Designing a minibinder against Sesquipedalian-1

Target, Sesquipedalian-1: MKINEKNLCVFATSPPFDCEGFLNKRGEINKAFQRRYFVLKGNLLFYFEKKGDREPLGLIIVEGCTIELSEESDQYCFEIAFNGNRTYILSADSQEMMENWMKALTCAGYEYKKLVVAELQRQLEEIEFSRNSKL

Starting binder: NISEEELSKKIVELARKIAKIAEKELPKEKKEVFGSPVDEYSDIELIIAANLYSGFFPPGKLKKLLENN

Co-folded model of the target and the binder:
Amino acid sequence: MKINEKNLCVFATSPPFDCEGFLNKRGEINKAFQRRYFVLKGNLLFYFEKKGDREPLGLIIVEGCTIELSEESDQYCFEIAFNGNRTYILSADSQEMMENWMKALTCAGYEYKKLVVAELQRQLEEIEFSRNSKL
Amino acid sequence: NISEEELSKKIVELARKIAKIAEKELPKEKKEVFGSPVDEYSDIELIIAANLYSGFFPPGKLKKLLENN
């Protein structure tokens, strides 16, 4: 990975988070559900083998996907679907947990990206102002 | 209205501009977010870098803005 992995790991483990908690994640090939600790910060969805781990097991970028109810499990199941690509199947321990996660993940797409564009634009303008002040 | 796809393209564009400046002009801490020459990043890697670069954006602000709108 070309991005600084230390900064990514620090980011993934530094509160506060937009949403966090245990979810059961189905394996792509095995189809068995495995319990993972999930952390959402912005549109980066990290998951860990255990709560308190210093390094994430994986990263799902909430980009170009839909968040929908799923019937792949008996209860509280939803999916993160990437058109023409992988679908992640997740199961929560309660209706409330499922609804909170679906709401948070839905917001992580469009509305979060608007905030990121605004912040990057602001920082670029700040850099450009500093450069002009040195002239 | 700007589509989600157009927002993603804008993020990539802005992150690439900042990364080019970071290679030459920005403090070490901001350079370390990008780690490698800007021409070696994919669009996905630039989206990740943008999150890390702007990662001082307070968590929960997205939810608060949605509740106010």

All structures and binding outcomes described here were computed from modeled complexes, not measured.

In round 1, the binder replacements L14N+E40T sharply lowered predicted affinity relative to the starting design, which remained the reference. L14 had rested against target V117 and L120, and E40 against target K2. The variant could not be placed reliably, perhaps partly because polar asparagine suits that hydrophobic patch poorly.

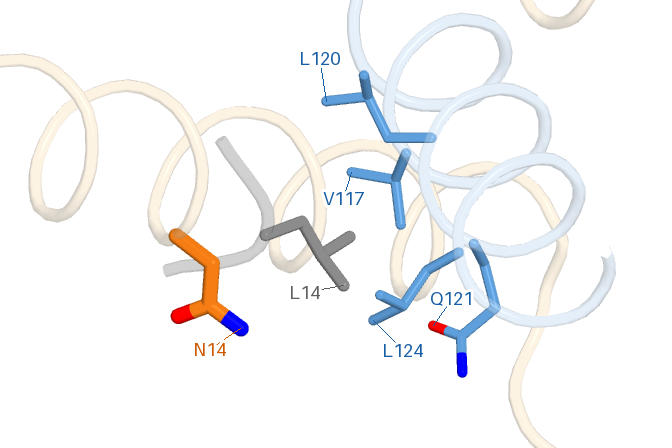
L14N on the earlier design's pose, with the old side chain gray, the new one orange, and target V117, L120, Q121 and L124 blue. The close-ups each come from a single predicted structure, whose polar contacts are dashed; the discussion ignores those that don't recur across predictions.

Round 2, S3M+Y41E, greatly underperformed in silico. S3 had only grazed target Y110, whereas Y41 had covered target K2 and I3. No dependable binding mode emerged, and the lost aromatic ring seemed the likelier cause.

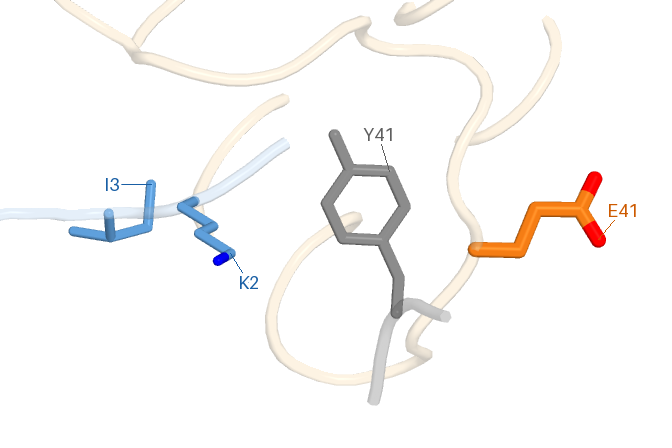
Y41E beside target K2 and I3.

In round 3, E45D+G55F was predicted to be strongly beneficial and became the reference. Both positions lay in binder helix 3. The shorter D45 kept the contacts with target K2 and I3 and added a hydrogen bond to the K2 backbone, while binder E40 gained a salt bridge to that lysine. G55 had scarcely reached target F11, but F55 lay against both F11 and S14. Better anchoring of the target's N-terminus and new aromatic packing may both have contributed.

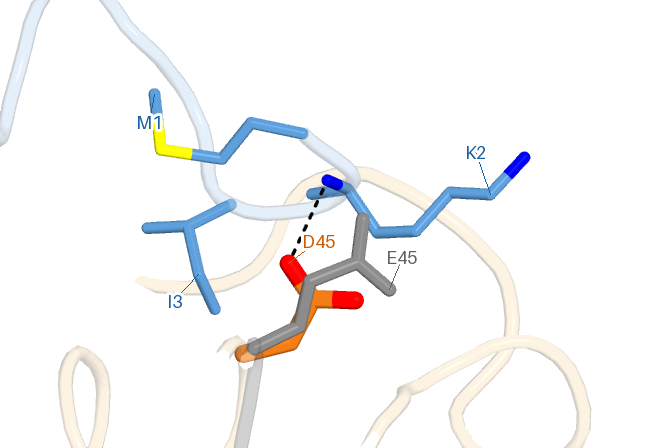
E45D beside target M1, K2 and I3.

Round 4 introduced A19L+F56Y, which outperformed the reference in silico and replaced it. Binder position 19 made no lasting target contact with either side chain. In helix 3, F56 had touched target N7 and V10; Y56 gave up V10 but hydrogen-bonded to the N7 backbone. A ring with a hydroxyl plausibly suited this partly polar site, although an indirect benefit from L19 remained possible.

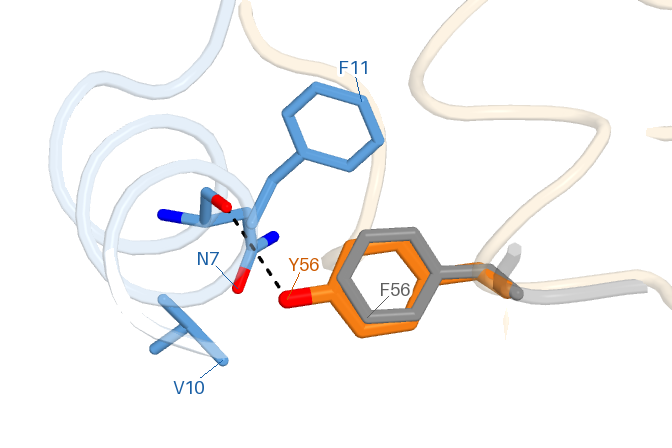
F56Y with target N7, V10 and F11.

L7Y+D45E, in round 5, was expected to give a much weaker binder. L7 in helix 1 had nestled among target Y110, K113 and K114, and D45 had held the target K2 backbone. The variant had no trustworthy placement. Since the starting design had accommodated E45, crowding by tyrosine may have compounded the loss of aspartate.

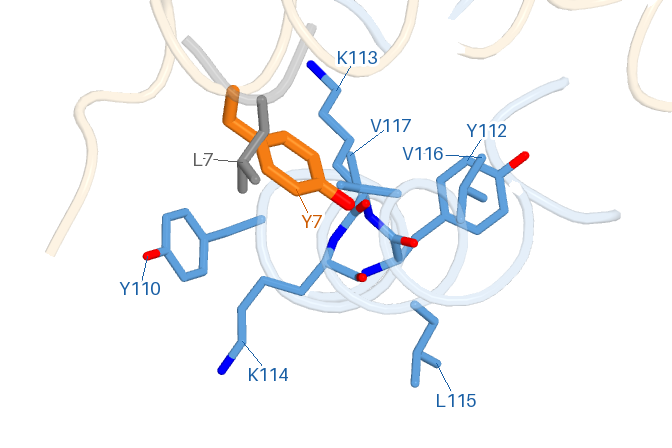
L7Y on the earlier design's pose, near target Y110, K113, K114 and V117.

Round 6 tested E4W+D45Y, and predicted affinity was far lower. In helix 1, W4 still touched target Y110 and K113 but could not reproduce the salt bridge from E4 to K113. Y45 hydrogen-bonded to the backbone of target I3 instead of K2. Replacing two acids near target lysines with bulky rings probably sacrificed useful polar interactions.

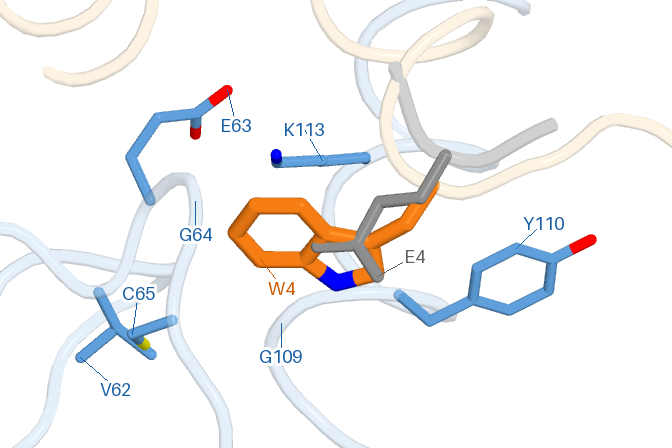
E4W near target E63, G109, Y110 and K113.

In round 7, S3F+I18F was predicted to destabilize the complex severely. F3, like serine, only brushed target Y110. I18 in helix 1 had met target Q123, L124 and I127, whereas F18 met L120 and L124, and binder I2 lost its backbone hydrogen bond to Y110. The larger side chains may have disturbed the seating of this helix.

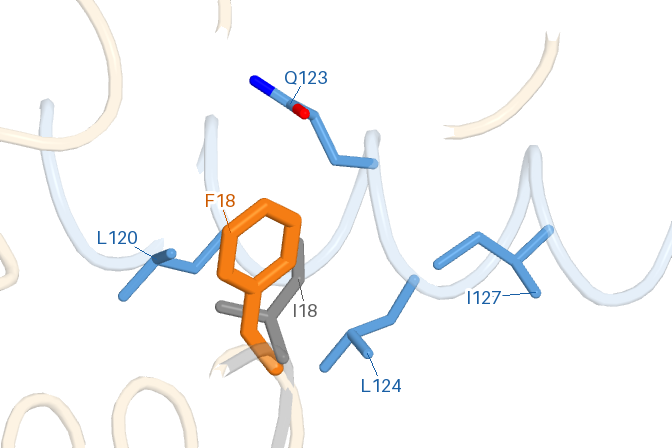
I18F with target L120, Q123, L124 and I127.

The pair in round 8, E32Q+K63Y, underperformed by a wide margin in silico. E32 in helix 2 had formed backbone hydrogen bonds with target N4 and N7, and K63 in helix 4 had touched target S130. Neither new residue kept a persistent contact. Glutamine offers the same backbone as glutamate, so any effect it had was presumably indirect.

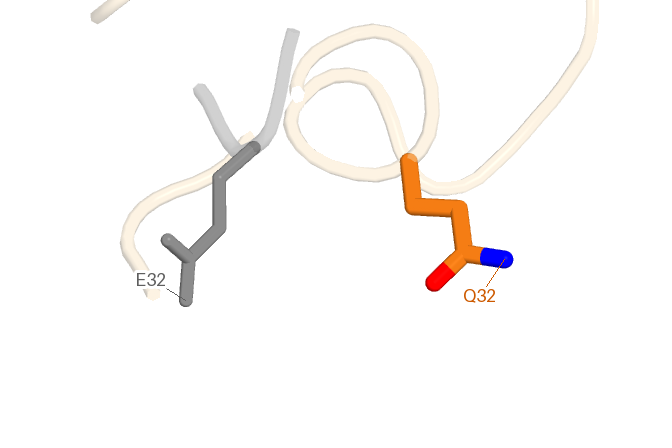
E32Q, with the old binder superimposed on the new pose.

Round 9 combined E4D+K63A and lowered predicted affinity. D4 retained the salt bridge to target K113, but lost the packing against G109, Y110 and K113 and sat near the target's acidic E63. A63 touched target E126 in place of S130. Reduced reach and charge repulsion at position 4 offered a plausible explanation.

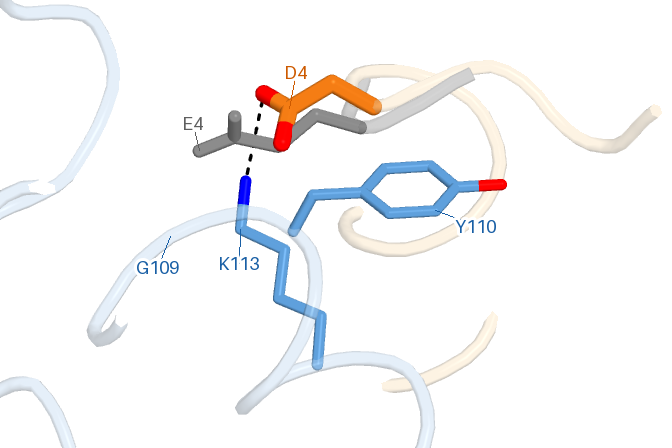
E4D beside target G109, Y110 and K113.

For round 10, F55K+K63V was predicted to be deleterious. K55 abandoned the ring's contacts with target F11 and S14, and V63 lost target S130. Binder Y53 also released target L120 and Q123. A charged lysine was probably a poor substitute for phenylalanine beside an aromatic partner.

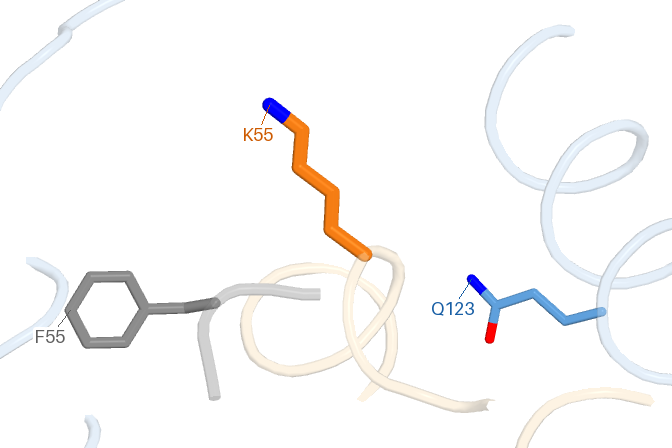
F55K near target Q123, with the old binder superimposed on the new pose.

With E40L+L52E in round 11, predicted affinity fell steeply. L40 could not form the salt bridge to target K2, and E52 left the patch at target L8 and F11 that leucine had covered. The binder shifted, consistent with removing a charge that had a partner while adding one at a hydrophobic surface.

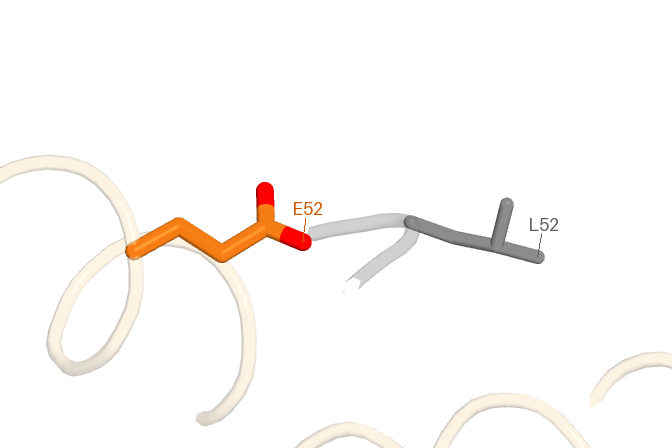
L52E, with the old binder superimposed on the new pose.

Round 12, E40D+Y41E, was predicted to be highly deleterious. In this binder loop, D40 lost the salt bridge to target K2, and E41 retained almost none of the tyrosine's contact with K2 and I3. Extra negative charge near the lysine apparently could not replace reach and packing.

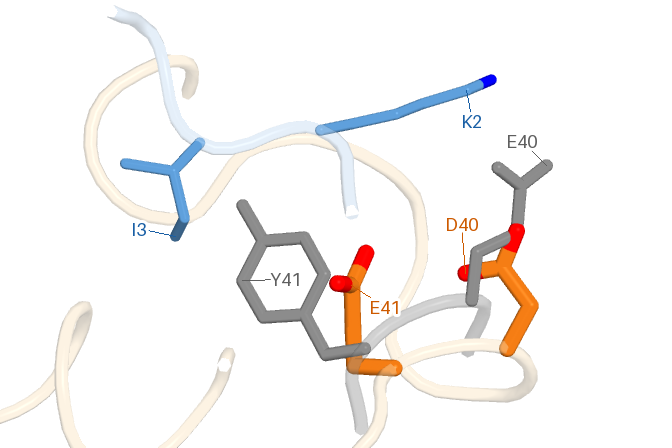
E40D+Y41E beside target K2 and I3.

In round 13, Y41D+P59Y heavily underperformed in silico. Where the loop residue P59 had only skimmed the surface, Y59 lay against target R122 and E126 and hydrogen-bonded to E126. D41, however, lost target K2 and I3. As in the earlier acidic replacements at position 41, losing the ring was a likely cost, here seemingly exceeding any gain.

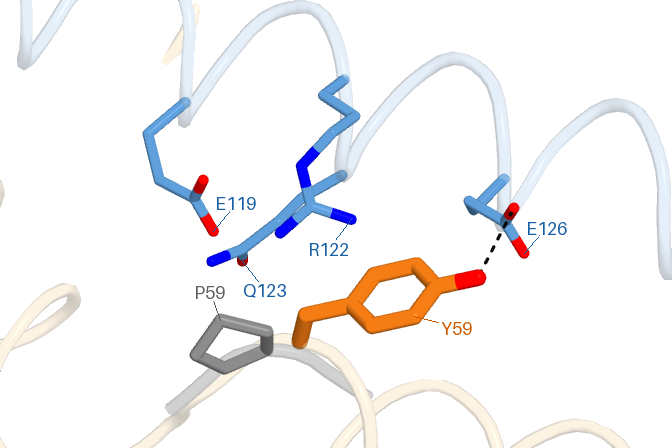
P59Y with target E119, R122, Q123 and E126.

Round 14 brought E32H+G60N, expected to yield a weaker binder. H32 lacked the backbone hydrogen bonds that E32 had made to target N4 and N7, while position 60 remained marginal to target E126. Either those missing bonds or the loss of a flexible loop glycine could have been responsible.

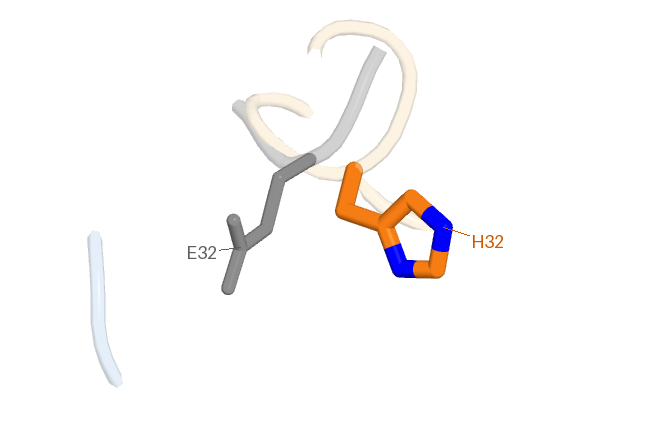
E32H in the binder.

D45I+Y53H, tested in round 15, gave much lower predicted affinity. D45 had hydrogen-bonded to the target K2 backbone, and Y53 had touched target L120 and hydrogen-bonded to Q123. No reliable complex was obtained, but isoleucine's nonpolar side chain and histidine's shorter reach could each have removed an anchor.

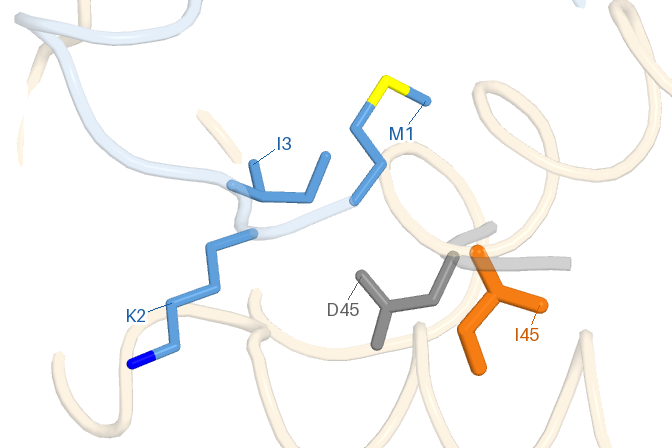
D45I beside target M1, K2 and I3.

In round 16, I44L+A49P was predicted to destabilize the complex greatly. The original residues had made only glancing contact with target I61 and I3, respectively. The binder moved, leaving L44 without a partner and P49 against target Q123. Proline interrupts helical hydrogen bonding and may have distorted helix 3.

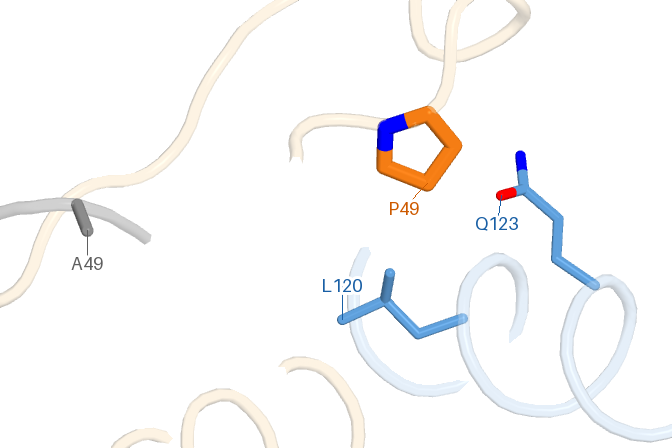
A49P near target L120 and Q123, with the old binder superimposed on the new pose.

Round 17 tested K30Y+S54F, which raised predicted affinity and became the reference. Neither original residue had steadily engaged the target, nor did Y30. F54, however, reached from helix 3 to target V116, E119 and L120, and binder K63 gained a salt bridge to target E126. Covering this largely hydrophobic patch probably outweighed the contacts lost at target K2 and N4, though the two replacements were not tested separately.

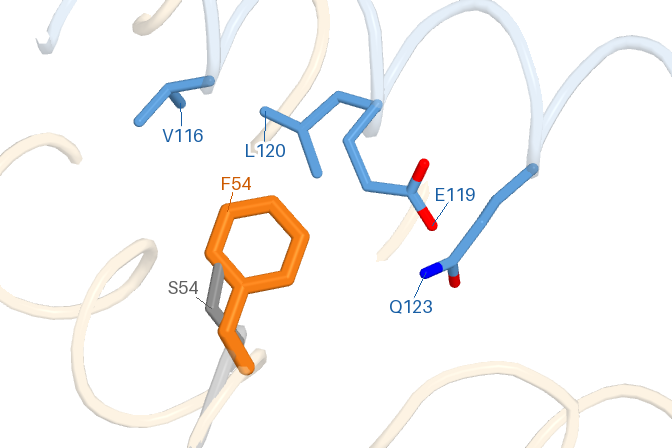
S54F with target V116, E119, L120 and Q123.

In round 18, K10T+I48W was expected to produce a far weaker binder. T10 preserved the contact with target V117. I48 had fitted among target M1, I3, L44 and I61; W48 lost M1 and added L8 and L59. Meanwhile, binder E40 and D45 lost their salt bridge and hydrogen bond to target K2, suggesting that the bulky ring displaced the target's N-terminus.

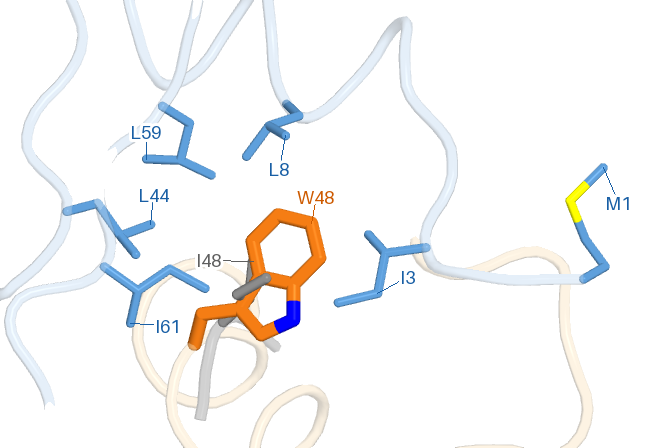
I48W among target M1, I3, L8, L44, L59 and I61.

The best design came from round 17. It carried A19L+K30Y+E45D+S54F+G55F+F56Y and far outperformed the starting binder in silico.

Final binder: NISEEELSKKIVELARKILKIAEKELPKEYKEVFGSPVDEYSDIDLIIAANLYFFYFPPGKLKKLLENN

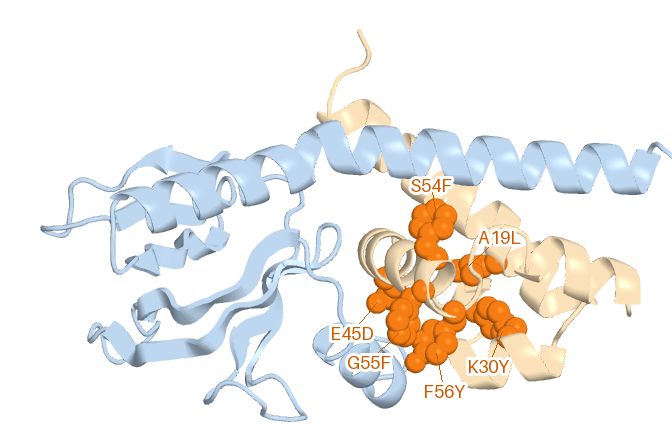
The final complex, with the target pale blue, the binder pale orange and side chains that differ from the start shown as orange spheres.

Overall, the predictions favored a binder that held both the target's C-terminal helix and its N-terminal region. Along that helix, they favored aliphatic side chains at binder positions 7, 14 and 18, glutamate at 4 facing target K113, and aromatic Y53 and F54 around target L120. At the N-terminus, they favored binder E40, Y41 and D45 around target K2 and I3, with moderately sized I48 nearby. Hydrophobic L52 and F55 covered target F11, and Y56 supplied a hydrogen bond to target N7.

Because replacements came in pairs, these individual preferences remained inferences. The predictions argued against charged residues at binder positions 41, 52 and 55, shorter acids at 4 and 40, replacement of E32, and proline within helix 3. New aromatic rings fared best where small residues had left target surface uncovered, at 54 and 55, and poorly at the already packed positions 7, 18 and 48.